# Antibody Fv design against a metal-sulfur cluster assembly factor

Target sequence: MEKKTKYNFGEKHLYYKILNRVLDPELGIGVADMGLIYDVKVDKKGFAHVVMTLTSMGCPLAPDIAADIDSIMRTTKGVKDVDIEVVWDPPWTPDKMKPEIKEMLFGC

Starting Fv, numbered sequentially along each chain: VH: EVKLQESGGGLVQPGGSLKLSCATSGFTFSDYGMYWVRQTPEKRLEWVAYIYDDSSIIYYPDTVKGRFTISRDNAKNTLYLQMSRLKSEDTAMYYCARRSESGYMDYWGQGTTVTVSS VL: DIVLTQSPSSLSASLGDTITITCHASQNVSNYFSWYQQKPGNIPKLLIYKASNLHTGVPSRFSGSGSGTGFTLTISSLQPEDIATYYCQQKLYSPHTFGGGTKLEIK

Computed backbone of the complex, before any changes:
Amino acid sequence: MEKKTKYNFGEKHLYYKILNRVLDPELGIGVADMGLIYDVKVDKKGFAHVVMTLTSMGCPLAPDIAADIDSIMRTTKGVKDVDIEVVWDPPWTPDKMKPEIKEMLFGC
Amino acid sequence: EVKLQESGGGLVQPGGSLKLSCATSGFTFSDYGMYWVRQTPEKRLEWVAYIYDDSSIIYYPDTVKGRFTISRDNAKNTLYLQMSRLKSEDTAMYYCARRSESGYMDYWGQGTTVTVSS
Amino acid sequence: DIVLTQSPSSLSASLGDTITITCHASQNVSNYFSWYQQKPGNIPKLLIYKASNLHTGVPSRFSGSGSGTGFTLTISSLQPEDIATYYCQQKLYSPHTFGGGTKLEIK
Repeated sequence: MEKKTKYNFGEKHLYYKILNRVLDPELGIGVADMGLIYDVKVDKKGFAHVVMTLTSMGCPLAPDIAADIDSIMRTTKGVKDVDIEVVWDPPWTPDKMKPEIKEMLFGC
Repeated sequence: EVKLQESGGGLVQPGGSLKLSCATSGFTFSDYGMYWVRQTPEKRLEWVAYIYDDSSIIYYPDTVKGRFTISRDNAKNTLYLQMSRLKSEDTAMYYCARRSESGYMDYWGQGTTVTVSS
Repeated sequence: DIVLTQSPSSLSASLGDTITITCHASQNVSNYFSWYQQKPGNIPKLLIYKASNLHTGVPSRFSGSGSGTGFTLTISSLQPEDIATYYCQQKLYSPHTFGGGTKLEIK
């Protein structure tokens, strides 16, 4: 998807592994492997902006996941403050999962 | 001194178009995300659009999605809002606002009034 | 969308009073919450960010508290310049939404 909003987050991203330590509470899978993290930017002043989504709109667990992301990002060298935003566009689909995880869960 | 100044408001008929500008000074514009926020005649505040410092990410609420386009020219320190297919409910005072490093609207412009009336 | 319900919608108080304004969020927004002041005829200004932090230049008689779904703005020792409408905002969930405002008048 090449378009109006271009998120830049994947397995080679500096913060992928550390954010993946935060688990989706229902599936026990890391939020990065789930494709829930759309983007992470950390500016030179140490302010982090994490854009994330959920598998469904209105999920009551978003504050818990956001709190865990906030906490773990603050343990990261150079991060002084964290801003987390939950978005719904583009909507999450299973295709956003790490391929090995998607195949394990859905057989594709 | 951080300064934000909107312009381009006016009276327009329903279905019309209007382009707002927000001239900025007193800070490094290219380091900050920017908002458009409107205040209705009933004094309600509504977020209208958000754009990242590099324009890589843009958000709209459903009420304006597909009708409004936020953009920026970092070389000119200017934020824009292109409004199309205007409706009477778009009548409001339109503010630009700077996104702080923590994600809050720390500085607001003076506003420009848009009136959609037949 | 997250609905923010402010109480009261209007309030009249005397100089020197301490008053509180509350804001209830329809879902838990953690501390991704802010308060804005709009004096009559003026633009909105940021007062409180991250639920409890005073923005630069805001007098210490203003304080914010709360987390999750319930938030409070407290103004102590009311001054004439505190005549304004106060708005709450959440910014955890897109779209970022505002409360309906609380109009403060001083007798």

All structures and binding effects here are computational predictions, not laboratory measurements.

## The heavy-chain loops and light-chain CDR-L3

The first mutant pairs heavy-chain Ser56Asn with Ser102Gly, and the prediction is that binding stays about the same. In CDR-H2, Asn56 keeps the backbone hydrogen bond to target Lys6 but loses serine's bond to target Lys41. In CDR-H3, Gly102 gives up a hydrogen bond to target Asp81. Neither lost bond appears essential, and the starting design remains the incumbent.

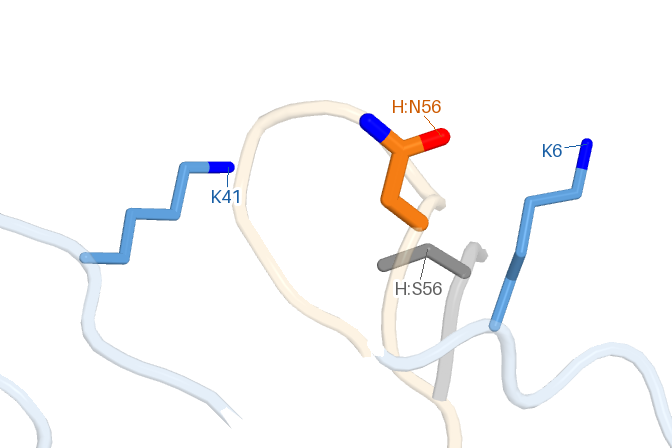
Heavy-chain Ser56Asn with target Lys6 and Lys41; close-ups show the old side chain in gray, the new one in orange and target residues in blue. Only one of the repeated predictions is pictured each time, with dashes for its possible hydrogen bonds; the description keeps to bonds found in a majority of the models.

With heavy-chain Tyr52Leu and Glu101Asp, binding is expected to fall below the incumbent's. Leu52 still lies against target Lys41 but loses tyrosine's packing and hydrogen bond with target His49. Asp101 keeps the salt bridge to target Lys45 and the contact with Phe47, yet its charge sits near target Asp43. Either lost packing or repulsion could be responsible.

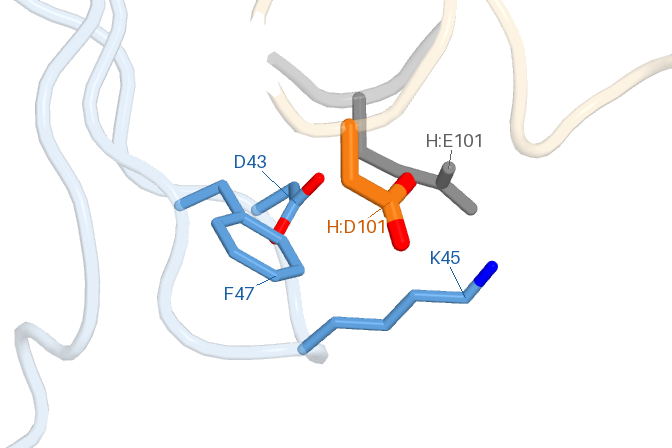
Heavy-chain Glu101Asp with target Asp43, Lys45 and Phe47.

For heavy-chain Arg99His with light-chain Ser94Phe, the model gives severely impaired binding. Arg99 had bridged to target Asp83 and contacted His49, while Ser94 lay along target Val86 to Trp88, bonding through the backbone. The mutant cannot be placed reliably on the target, so any explanation is tentative: histidine lacks arginine's reach and dependable charge, and phenylalanine may crowd the strand.

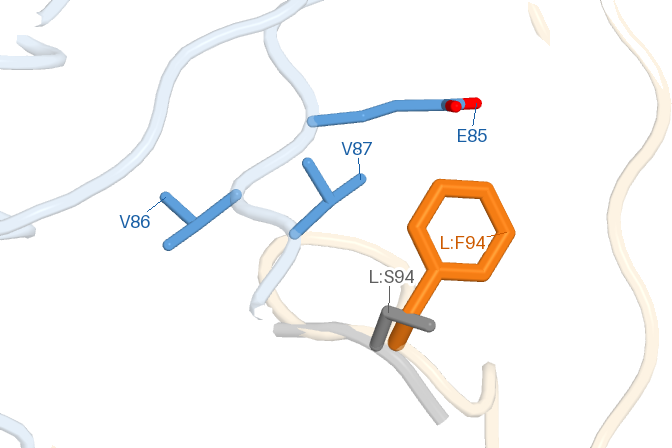
Light-chain Ser94Phe with target Glu85, Val86 and Val87.

After heavy-chain Glu101Ile and light-chain Ser94Asp, the modelled interface is less stable. Ile101 packs against target Lys45 and Phe47 but cannot form the salt bridge. Asp94 preserves the backbone bonds, though it loses contact with target Val87 and puts a negative charge beside Glu85. Both mutations plausibly worsen the charge match.

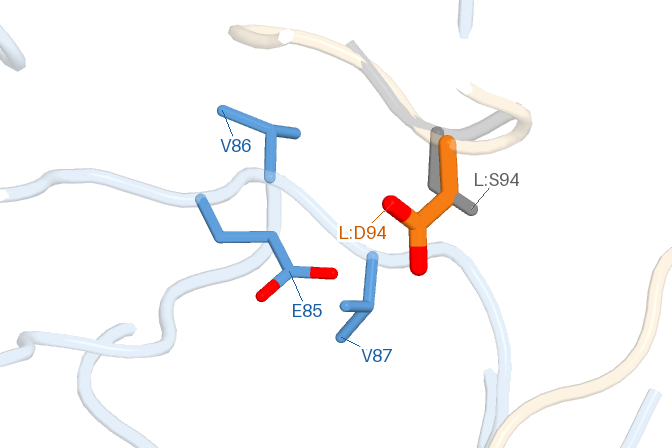
Light-chain Ser94Asp with target Glu85, Val86 and Val87.

## Light-chain CDR-L2 and CDR-L1, and heavy-chain CDR-H1

Combining heavy-chain Tyr32Phe and light-chain Lys50Arg leaves predicted affinity roughly unchanged. Tyr32 only grazed target Lys45, and phenylalanine makes no lasting contact. Arg50 retains the salt bridge to target Asp81 and also reaches Asp70 and the Val82 backbone. Like lysine, however, it sits near target Arg74, which may limit the benefit. The incumbent stays.

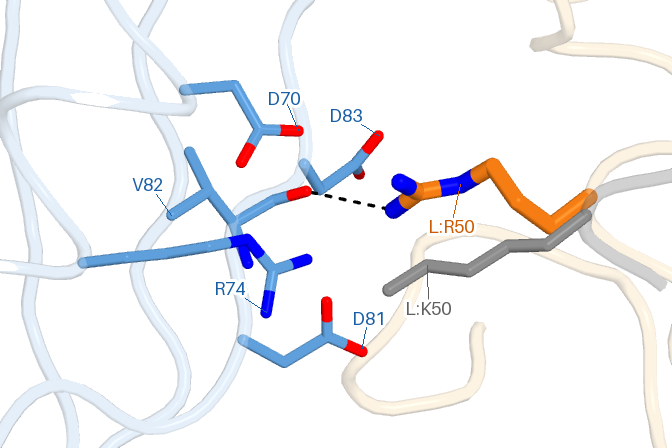
Light-chain Lys50Arg with target Asp70, Arg74, Asp81, Val82 and Asp83.

The forecast for light-chain Asn28Ile is little change in binding. Both side chains rest against target Pro63, and making this CDR-L1 contact more hydrophobic apparently adds nothing, so Asn28 is kept.

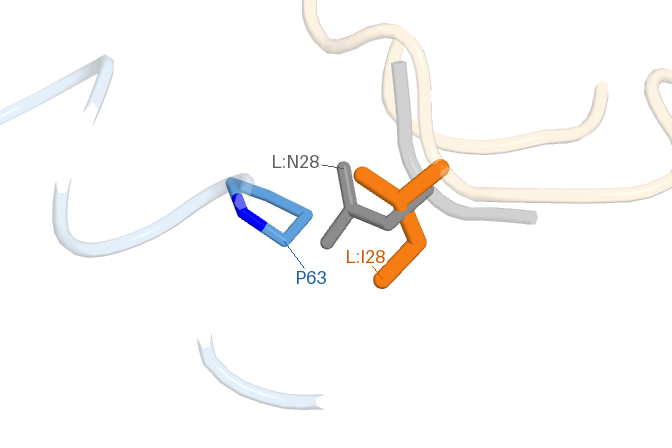
Light-chain Asn28Ile with target Pro63.

## Heavy-chain CDR-H2 and the target's strands

Once heavy-chain Asp53Pro and Tyr59Asn are introduced, binding is expected to increase. Asn59 trades tyrosine's packing on target Glu85 and Val87 for a hydrogen bond to target Tyr7. Asp53 scarcely reached target Lys41, and Pro53 has no persistent contact. Nearby, heavy-chain Ile57 shifts onto Lys41 while heavy-chain Asp54 loses its salt bridge there. Proline may favor a useful loop shape, but the contacts do not clearly explain the gain or divide the credit. This mutant becomes the incumbent.

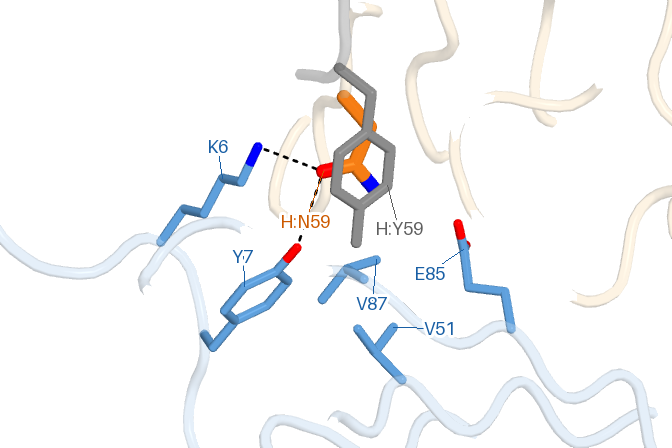
Heavy-chain Tyr59Asn with target Lys6, Tyr7, Val51, Glu85 and Val87.

The model's result for heavy-chain Gly103Arg with light-chain Ser94Ala is much weaker binding. Gly103 hardly touched the target, whereas Arg103 forms salt bridges with target Asp81 and Asp83 and approaches the like-charged Arg74. Ala94 keeps serine's contacts. Repulsion, lost glycine flexibility or the missing serine hydroxyl might outweigh the new bridges, but the cause is unresolved.

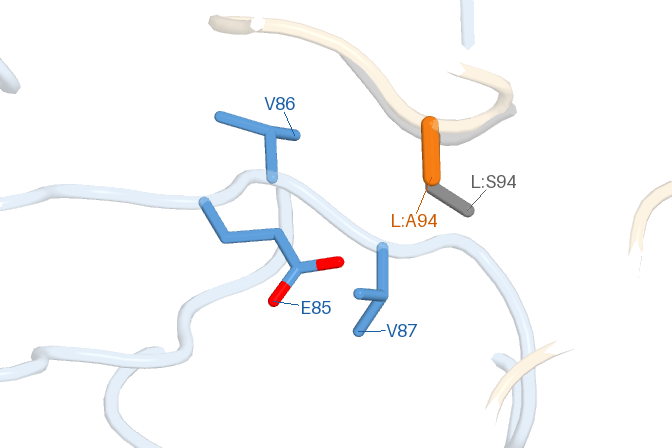
Light-chain Ser94Ala with target Glu85, Val86 and Val87.

## The target's helix and the Lys41 region

With light-chain Ser30Trp, the interface is predicted to be more stable. Serine made no sustained contact, while tryptophan covers target Ala66, Ala67 and Asp70. The small alanines probably leave a helical surface that a broad ring can bury. Neighboring light-chain Tyr32 also gains hydrogen bonds to the backbone of target Val82 and Ile84. Trp30 joins the incumbent.

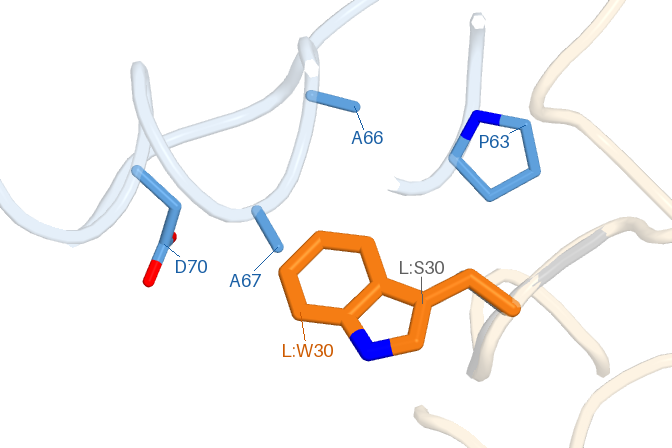
Light-chain Ser30Trp with target Pro63, Ala66, Ala67 and Asp70.

Together, heavy-chain Tyr52Gln and light-chain Trp30Arg sharply lower computed affinity. Gln52 touches target Lys41 and hydrogen-bonds to His49, but no longer packs against the histidine. Arg30 lies on target Pro63 and Ala67, giving up Ala66 and Asp70, and light-chain Tyr32 loses its bonds to the target backbone. Each mutation swaps an aromatic face for a flexible polar side chain, and either may contribute.

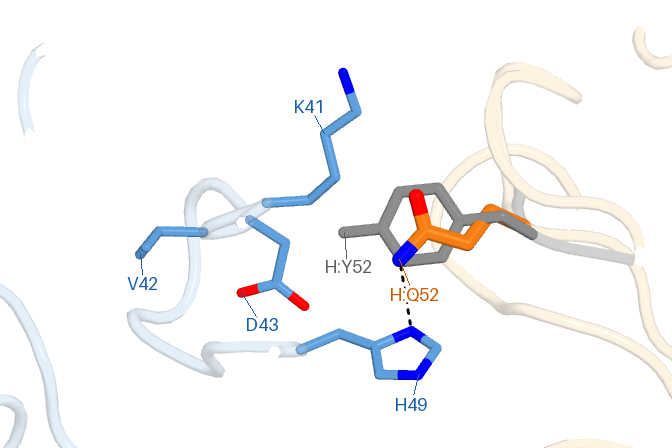
Heavy-chain Tyr52Gln with target Lys41, Val42, Asp43 and His49.

The prediction for heavy-chain Ser56Asp is stronger binding. In the incumbent, Ser56 only brushes target Lys6 and Lys41. Aspartate restores the backbone bond to Lys6 and forms a salt bridge with Lys41, which had lost its pairing with heavy-chain Asp54. Charge is the likely benefit, since neutral asparagine brought no gain in an earlier double mutant. Heavy-chain Tyr50 also engages target Glu85, although heavy-chain Asn59 loses its bond to target Tyr7. Asp56 is carried forward.

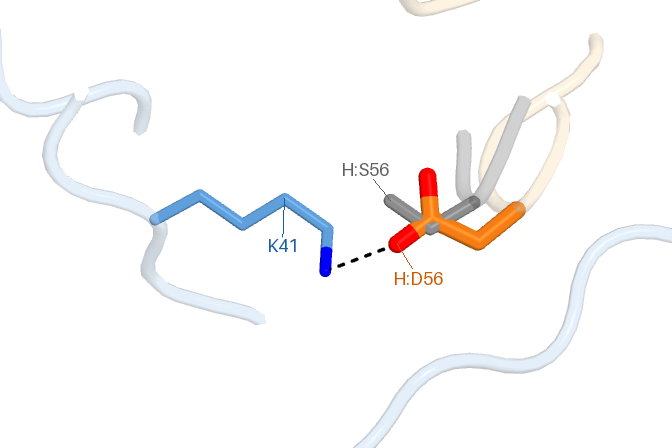
Heavy-chain Ser56Asp with target Lys41.

When the light-chain reversion Trp30Ser is applied, binding is expected to decrease. Packing on target Ala66, Ala67 and Asp70 disappears, along with light-chain Tyr32's bonds to the target backbone. This single mutation supports the view that tryptophan still contributes with heavy-chain Asp56 in place, and Trp30 stays.

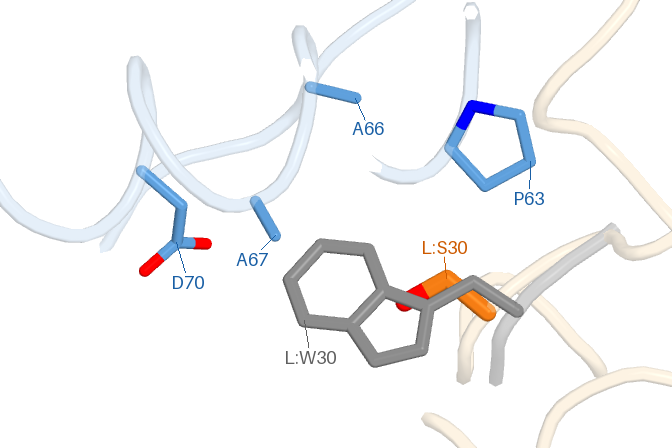
Light-chain Trp30Ser with target Pro63, Ala66, Ala67 and Asp70.

## Heavy-chain CDR-H3, CDR-H1 and the light-chain helix contact

For heavy-chain Ser102Gly alone, the model shows essentially unaltered binding. Serine now only skims target Phe47, Asp81 and Asp83, and glycine similarly skims Phe47 and Asp83. The hydroxyl seems dispensable, but removing it brings no advantage, so the incumbent stands.

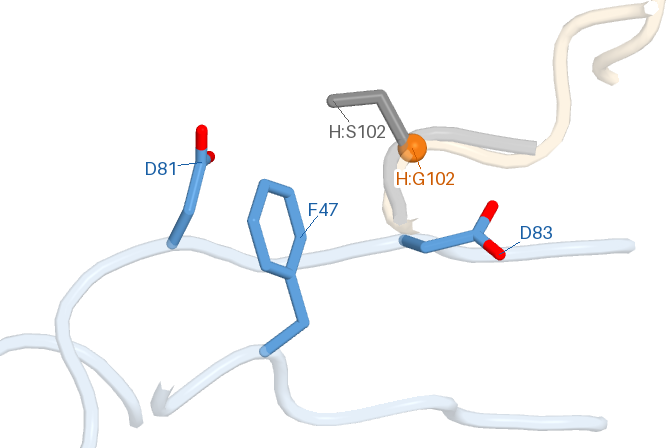
Heavy-chain Ser102Gly with target Phe47, Asp81 and Asp83.

After heavy-chain Asp31Asn, the modelled interface is about as stable as before. The salt bridge to target Lys44 fades to a marginal contact. That loop lysine may be exposed enough to water for the pairing to matter little. Asp31 remains.

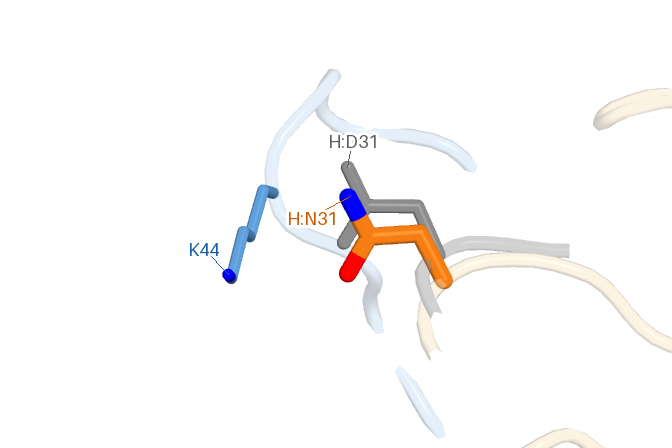
Heavy-chain Asp31Asn with target Lys44.

Pairing heavy-chain Ser102Pro with light-chain Trp30Phe greatly reduces predicted affinity. Pro102 packs against target Phe47 and Asp81, where serine made only slight contact, but may distort CDR-H3. Phe30 keeps target Ala67 and Asp70 while uncovering Ala66. Heavy-chain Asp56 also ends up near the like-charged target Asp39. The loss cannot be assigned to either mutation alone.

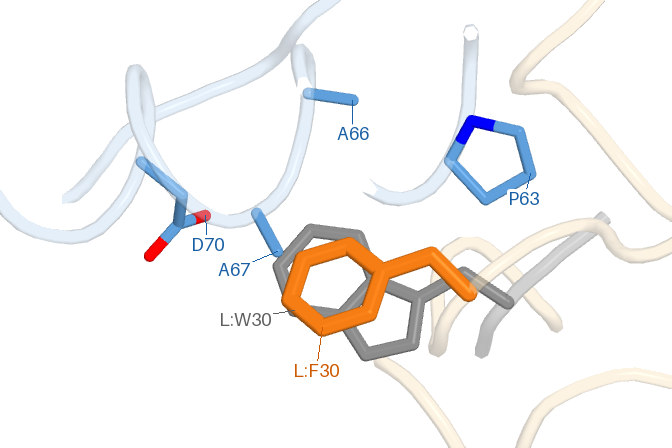
Light-chain Trp30Phe with target Pro63, Ala66, Ala67 and Asp70.

## The whole interface

The best design carries heavy-chain Asp53Pro, Ser56Asp and Tyr59Asn with light-chain Ser30Trp. It is predicted to bind far better than the starting Fv, with a confidently modelled interface.

Final Fv: VH: EVKLQESGGGLVQPGGSLKLSCATSGFTFSDYGMYWVRQTPEKRLEWVAYIYPDSDIINYPDTVKGRFTISRDNAKNTLYLQMSRLKSEDTAMYYCARRSESGYMDYWGQGTTVTVSS VL: DIVLTQSPSSLSASLGDTITITCHASQNVWNYFSWYQQKPGNIPKLLIYKASNLHTGVPSRFSGSGSGTGFTLTISSLQPEDIATYYCQQKLYSPHTFGGGTKLEIK

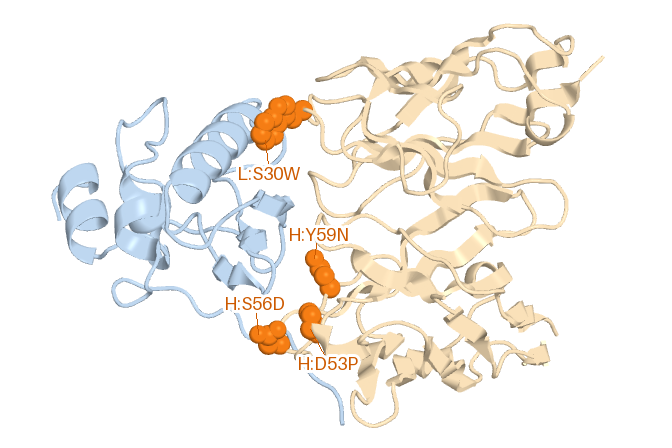
The final complex, with the target in pale blue, the binder in pale orange and side chains that differ from the start as orange spheres.

The predictions most clearly favor tryptophan at light-chain 30, covering the target helix at Ala66 and Ala67, and an acid at heavy-chain 56, facing target Lys41. Heavy-chain Pro53 and Asn59 are supported as a pair.

On evidence from double mutants only, they also favor keeping heavy-chain Tyr52 against target Lys41 and His49, heavy-chain Arg99 at target Asp83, and heavy-chain Glu101 at target Lys45. Light-chain Ser94 is best left too, as every mutant replacing it fares worse, even with alanine. Light-chain residues 92 to 94 lie along target Val86 to Trp88, and light-chain Lys91 pairs with target Asp83, though positions 91 to 93 are untested.

Light-chain 28 and heavy-chain 31 tolerate the substitutions tried, and heavy-chain 102 accepts glycine. The predictions argue against shrinking light-chain Trp30 and, less firmly, against acids beside target Asp43 or Glu85, proline at heavy-chain 102 and arginine at heavy-chain 103. Extra salt bridges near target Arg74 bring no predicted gain in either mutant that makes them.